A nanobody against a PPOX class F420-dependent enzyme

The target was a PPOX class F420-dependent enzyme from Actinomycetota, or possibly one domain of it. Its binding site consisted mostly of beta strands, with contributions from helices and loops. All structures and binding effects described here were predicted by computation, not measured.

Target sequence: MTLNPEVRRAFDSTALAHLATVLPDGSPHSIPLWVGTRGDHIVFLTGPQSRKARNLRRDPRVALSVAPADNPYQPVIVRGRVVEWIEGDAAWEIIDEISTKYIGQPYSREQDRVVLVVEAEHQTVGLT

Starting nanobody sequence: QVQLQESGGGLVQAGGSLRLSCTTSGFTFKYHIVSWFRQAPGEEREFVGAIGYAGLSTDYADSVKGRFTISRDNAKNTFYLQMNSLKTEDTAVYYCAAKRNLFTLRASEAEYDYWGQGTQVTVSS

Predicted structure:
Amino acid sequence: MTLNPEVRRAFDSTALAHLATVLPDGSPHSIPLWVGTRGDHIVFLTGPQSRKARNLRRDPRVALSVAPADNPYQPVIVRGRVVEWIEGDAAWEIIDEISTKYIGQPYSREQDRVVLVVEAEHQTVGLT
Amino acid sequence: QVQLQESGGGLVQAGGSLRLSCTTSGFTFKYHIVSWFRQAPGEEREFVGAIGYAGLSTDYADSVKGRFTISRDNAKNTFYLQMNSLKTEDTAVYYCAAKRNLFTLRASEAEYDYWGQGTQVTVSS
Repeated sequence: MTLNPEVRRAFDSTALAHLATVLPDGSPHSIPLWVGTRGDHIVFLTGPQSRKARNLRRDPRVALSVAPADNPYQPVIVRGRVVEWIEGDAAWEIIDEISTKYIGQPYSREQDRVVLVVEAEHQTVGLT
Repeated sequence: QVQLQESGGGLVQAGGSLRLSCTTSGFTFKYHIVSWFRQAPGEEREFVGAIGYAGLSTDYADSVKGRFTISRDNAKNTFYLQMNSLKTEDTAVYYCAAKRNLFTLRASEAEYDYWGQGTQVTVSS
């Protein structure tokens, strides 16, 4: 699904995204994180054994929201699923791009990280 | 229903190139990974390579890495295998196959639910 321009702008900004995933018992889990885009996909980094990574291996459904700093009353909301899991050098190119966006420098290699790729299935702009 | 069809095989001299295509039909392939396999006479079918749904990750067998390139055209629901610097040991029937996207590009062939009919590639010296 092509990203709406307002959704793309929000996920390319320095605002944090809030990721929702599904726990083993079906209850929700939510955590703020860094995000970015690649083409029409939303991307984020995580530890491969993190709670969100374990949840997504079992159930790839996600919800993501961003409240842009310059317009916090017009949030963007995406529902979709993880469609790709990236490791190694390809992941680290994306990780460094995200890190540079948020903090101006590449990401530390002290701990292993992977990239999860989200395809949007529904996109909403605004408080509804 | 899901269908896969390979094309582009043929006879080529060693050092040459071929491009295989795998055309797919149905709307389910955004939830599947398409991989290439090959089977030489008297051998078991082996993994050749795969590309992730968004095209951001790839995996290749060591024997073809640097010579073969996988790509996809989402508008045409088509996958490609560009084979360069072909060797006689690349002679095989080439298959495309699809499995559910469980975030791994390579899996055993038993995990693949859908298979093409295969296309013959013959590399002569």

Residues are numbered sequentially along each chain, not by an antibody scheme. The site included the target strand from R81 to I86, other strand residues such as R38, H41, V117, E119 and E121, and the helical residues L56 and R57. In the starting design, the binder's CDR2 loop hydrogen-bonded to target E84, its CDR1 touched target R81, and its CDR3 lay against target R57 and the stretch from V82 to W85. Each step made a mutation in the reference, the best design so far, which was initially this nanobody.

The first step, Y to R at position 53 in CDR2, was predicted to diminish binding. The tyrosine had rested against target V83 and E119 and hydrogen-bonded to the latter. Arginine might seem a natural partner for a glutamate, but the variant could not be placed reliably, leaving its contacts unknown.

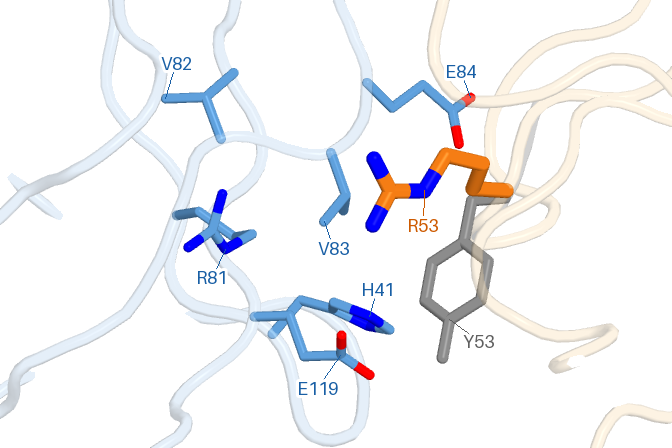
Y to R at binder position 53, with the old side chain in gray, the new one in orange and target residues including V83, E84 and E119 in blue. Each close-up shows one of several predicted models, with close polar atoms joined by dashes; only those that persist from model to model count as bonds in the text.

With A to N at position 54, the design ranked far lower. The alanine had touched target H41 while its backbone bonded to target E84. No dependable model of the new complex emerged, though a shortage of room for the larger side chain was a plausible cause.

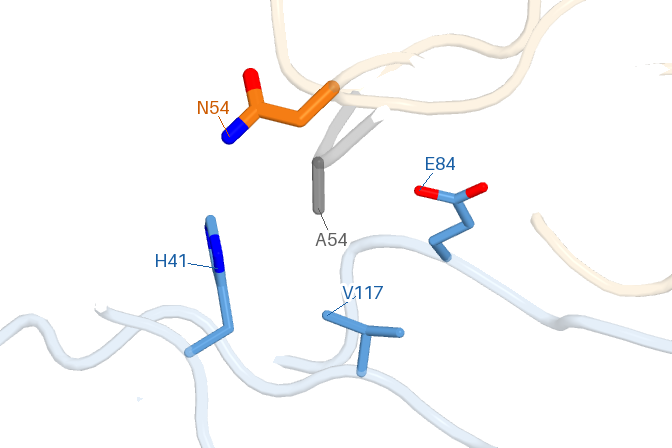
A to N at binder position 54, beside target H41, E84 and V117.

In CDR3, F to P at position 103 ranked lower than the reference. Phenylalanine had spread across target R57, V82, V83, E84 and W85, whereas proline reached only W85. Its small ring, which also constrains the backbone, was probably a poor substitute for a broad aromatic face.

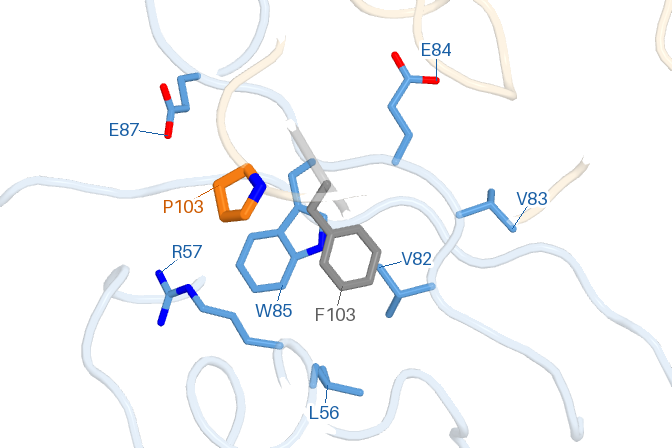
F to P at binder position 103, with target R57, V82 and W85 among the residues shown.

The next mutation, A to R at position 54, was predicted to diminish binding sharply. As with asparagine, the binding arrangement was uncertain. That neutral and charged replacements both fared so badly suggested that size mattered where alanine had approached target H41 and E84.

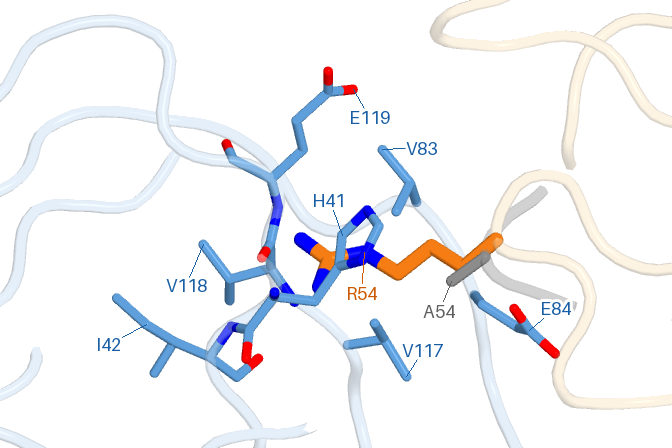
A to R at binder position 54, overlaid on the earlier design's pose near target H41, E84, V117 and E119.

Changing L to I at position 102 was predicted to boost binding. Leucine had made no lasting contact with the target, but isoleucine settled against target V82 and V83. Branching closer to the backbone may have put nonpolar surface within reach of these valines. This design became the reference. In it, binder F103 rested on target R57 and W85, binder K30 formed salt bridges with target E119 and E121, and binder Y31 hydrogen-bonded to target R81.

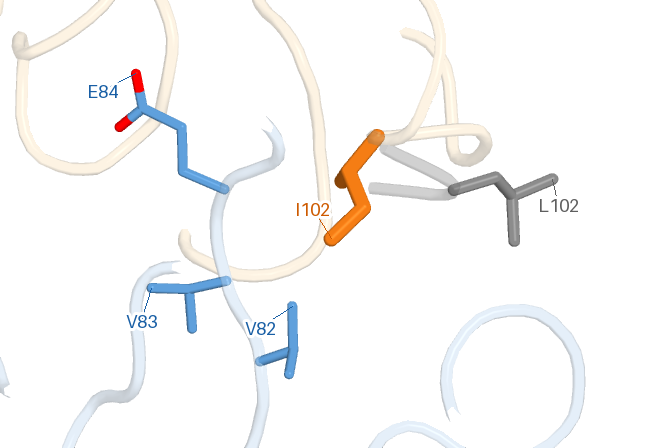
L to I at binder position 102, next to target V82, V83 and E84.

Against this reference, F to L at position 103 ranked lower. Leucine still touched target R57 and W85, but the neighboring binder I102 lost its contact with target V82. An aromatic ring can lie flat against arginine or tryptophan, and the smaller aliphatic group probably covered them less well.

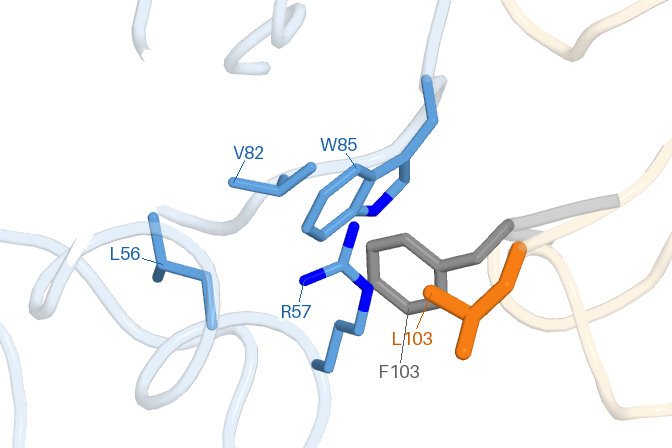
F to L at binder position 103, among target L56, R57, V82 and W85.

Mutating S to R at binder position 57 sent the design far down the ranking. Serine had bonded to target E84 through both backbone and side chain while touching target I86. The variant had no trustworthy pose. Despite its complementary charge, arginine was perhaps too long to reproduce that close geometry.

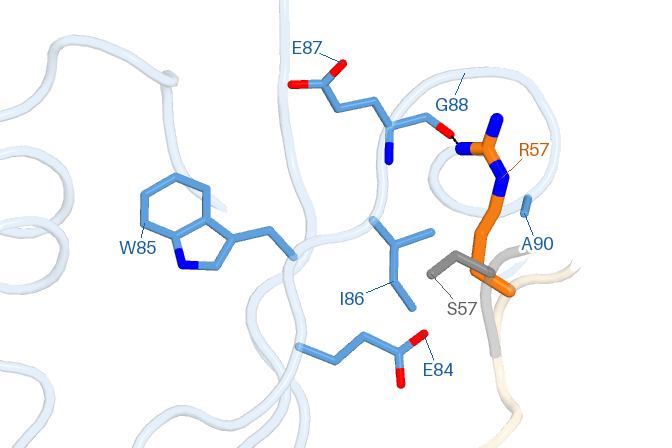
S to R at binder position 57, near target E84, W85 and I86.

At binder position 56, L to I was predicted to diminish binding. Leucine had nestled among target R38, I86 and V117. Isoleucine kept I86 and the backbone bond to target E84, but traded R38 and V117 for target I94. Despite some new packing nearby, the salt bridge from binder K30 to target E121 and the hydrogen bond from binder Y53 to target E119 also disappeared. Shape thus appeared to matter here as well as nonpolar character.

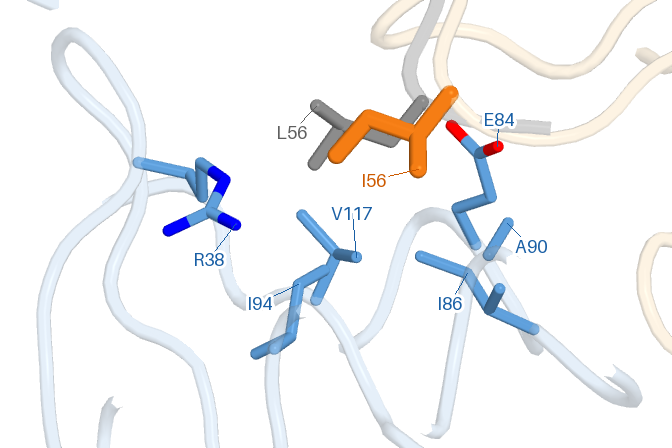
L to I at binder position 56, with target R38, I86, I94 and V117.

The following step repeated F to P at position 103, now alongside I102, and the design ranked far lower. Proline again kept target W85 and gave up target R57. Binder I102 also lost target V82, and binder Y53 its hydrogen bond to target E119. A new bond from binder Y31 to target E121 evidently did not compensate.

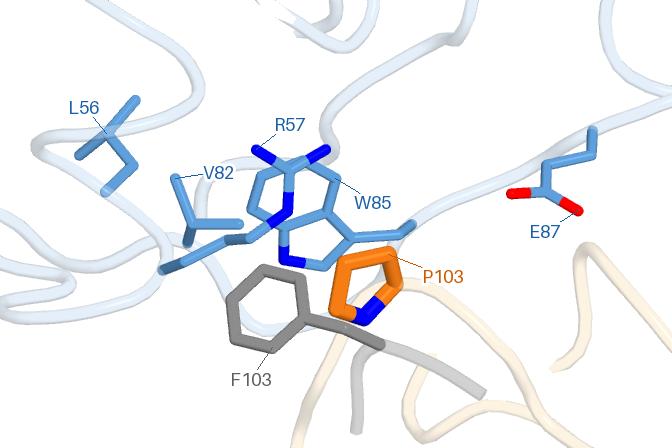
F to P at binder position 103, shown with target L56, R57, V82 and W85.

A variant with G to T at position 52 ranked lower. Glycine had only grazed target E84, whereas threonine pressed against it and formed a hydrogen bond. However, binder S57 lost its backbone bond to that glutamate, and the CDR1 contacts shifted away from bonds with target R81 and E121. Adding a side chain seemed to disturb more than it contributed.

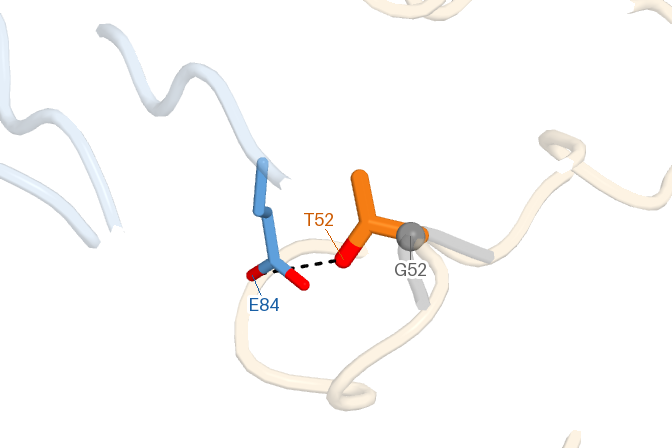
G to T at binder position 52, beside target E84.

Tried on the I102 reference, Y to R at position 53 was again predicted to diminish binding. Arginine lay against target V83 and bonded to its backbone, but lacked tyrosine's bonds to target E84 and E119. Binder K30 lost its salt bridges to target E119 and E121, and binder Y31 its bond to target R81. The added positive charge may have unsettled this polar network.

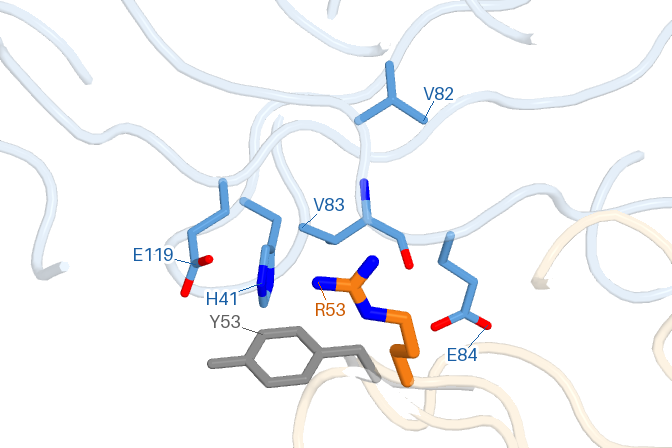
Y to R at binder position 53, with target H41, V83, E84 and E119.

A large drop in predicted binding followed G to N at position 52. The complex could not be modelled with confidence, so no new contacts explained it. Together with the threonine result, it suggested that the loop needed glycine's small size or backbone freedom beside target E84.

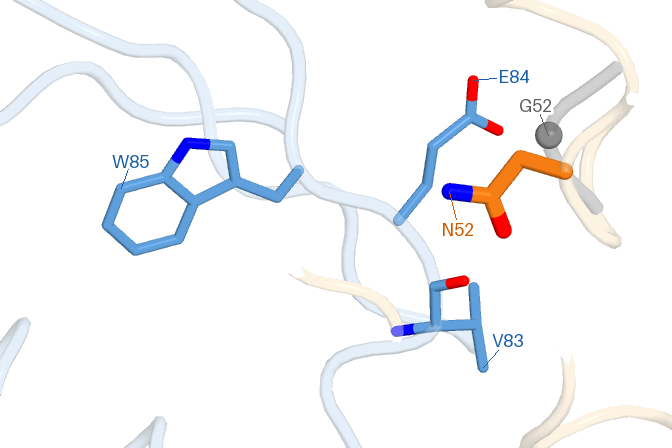
G to N at binder position 52, near target V83, E84 and W85.

The mutation Y to K at position 53 ranked far lower than the reference. What replaced tyrosine's contacts with target V83 and E119 was unclear, as no reliable pose was found. Like arginine, lysine indicated that nearby glutamates did not make this a good place for a long, positive side chain.

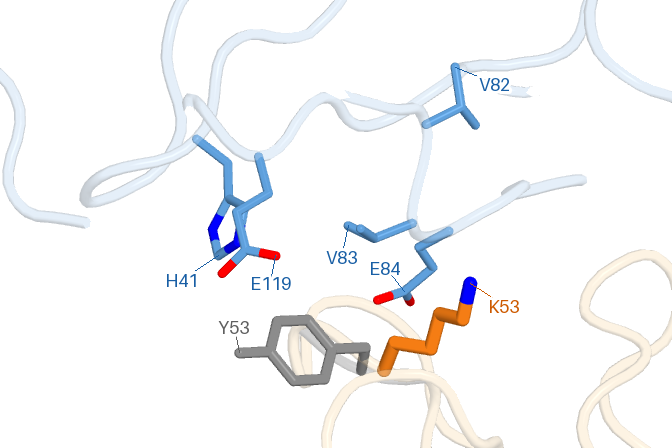
Y to K at binder position 53, alongside target V83, E84 and E119.

The next step, Y to S at position 53, was predicted to boost binding, and the design with S53 and I102 became the reference. Serine gave up tyrosine's contacts with target E119 but stayed against target V83 and bonded to its backbone. Binder K30, Y31 and A54 gained packing on target E119, V83 and E84 respectively, although the CDR1 bonds to target E121 and R81 were lost. Arginine had made the same bond to V83, so that bond alone could not explain the gain. More likely, the small side chain let its neighbors settle closer while preserving the salt bridge from binder K30 to target E119.

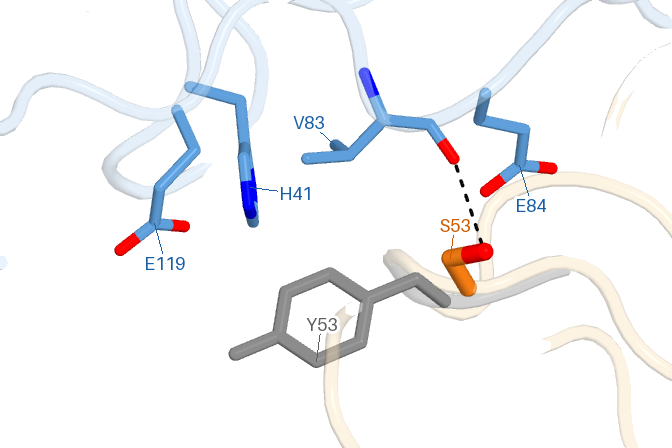
Y to S at binder position 53, among target H41, V83, E84 and E119.

With L to K at binder position 56, the design ranked lower. Lysine kept leucine's contacts, added target H41 and bonded to the backbone of target R38, while target V82 passed from binder I102 to F103. These contacts did not explain the decline. One possibility was the cost of partly burying a charge beside target I86, V117 and the positive R38.

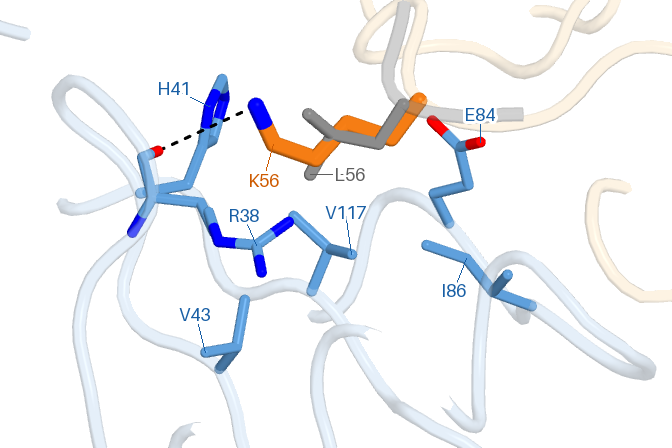
L to K at binder position 56, with target R38, H41, I86 and V117.

The opposite charge, from L to D at binder position 56, was predicted to diminish binding greatly. No convincing pose was obtained. Aspartate could in principle pair with target R38, but it is short and strongly hydrated, and probably could not replace leucine against target I86 and V117.

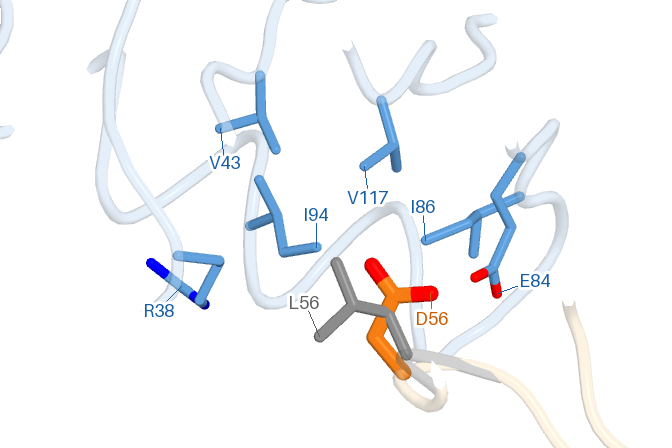
L to D at binder position 56, overlaid on the earlier design's pose near target R38, I86 and V117.

When G to T at position 52 was repeated next to S53, it ranked far lower. This time the threonine's contacts could not be established. Shrinking the adjacent residue had apparently not made a side chain any more acceptable where glycine skimmed target E84.

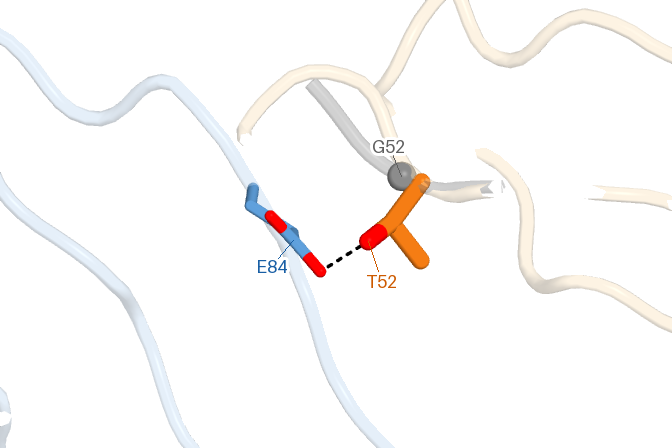
G to T at binder position 52, shown with target E84.

Changing F to W at position 103 was predicted to boost binding, and the mutation was kept. Tryptophan retained target R57 and W85 and extended to target L56 and V82. Binder I102 let go of target V82 and binder A54 ceased packing against target E84, while binder Y31 gained contact with target E119. The larger ring seemed to span helix and strand more fully, consistent with the poorer showing of leucine and proline.

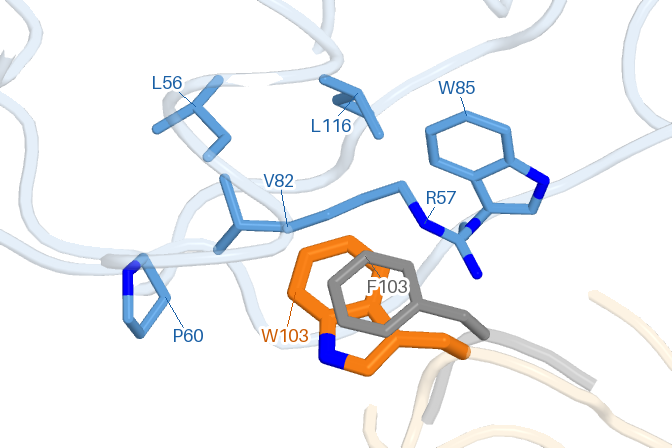
F to W at binder position 103, among target L56, R57, V82 and W85.

This design was the best overall and ranked far higher than the start, with a confidently predicted interface. It carried Y to S at position 53, L to I at position 102 and F to W at position 103.

Final nanobody sequence: QVQLQESGGGLVQAGGSLRLSCTTSGFTFKYHIVSWFRQAPGEEREFVGAIGSAGLSTDYADSVKGRFTISRDNAKNTFYLQMNSLKTEDTAVYYCAAKRNIWTLRASEAEYDYWGQGTQVTVSS

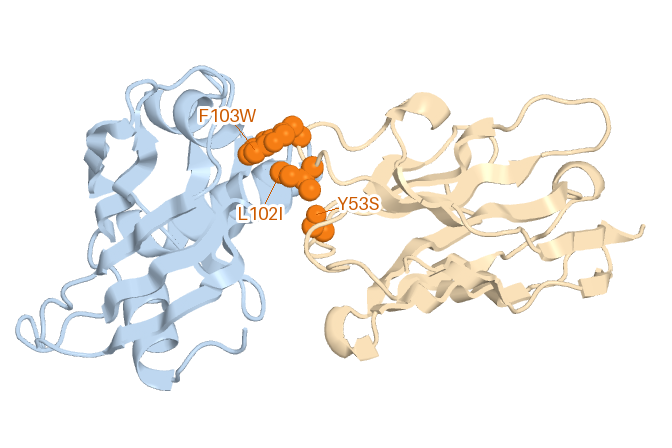
The whole final complex, with the target in pale blue, the binder in pale orange and the side chains that differ from the start as orange spheres.

The predictions favored a compact CDR2 whose backbone, from position 53 to 57, hydrogen-bonded to target E84. That meant glycine at binder position 52, alanine at 54, and serines at 53 and 57, able to bond to the backbone of target V83 and to target E84 respectively. Binder position 56 did best with leucine against target R38, I86 and V117. In CDR3, the preference was for isoleucine at 102 against target V83 and a large aromatic side chain at 103 covering target L56, R57, V82 and W85. Binder K30 and Y31 supplied polar contacts to target E119 and E121, though neither was varied.

The predictions disfavored added bulk at binder positions 52 and 54, long positive side chains at 53 and 57, charge or branching near the backbone at 56, and smaller nonaromatic residues at 103. Although the site held several glutamates, every arginine or lysine introduced ranked lower, suggesting that close fit counted for more than extra complementary charge.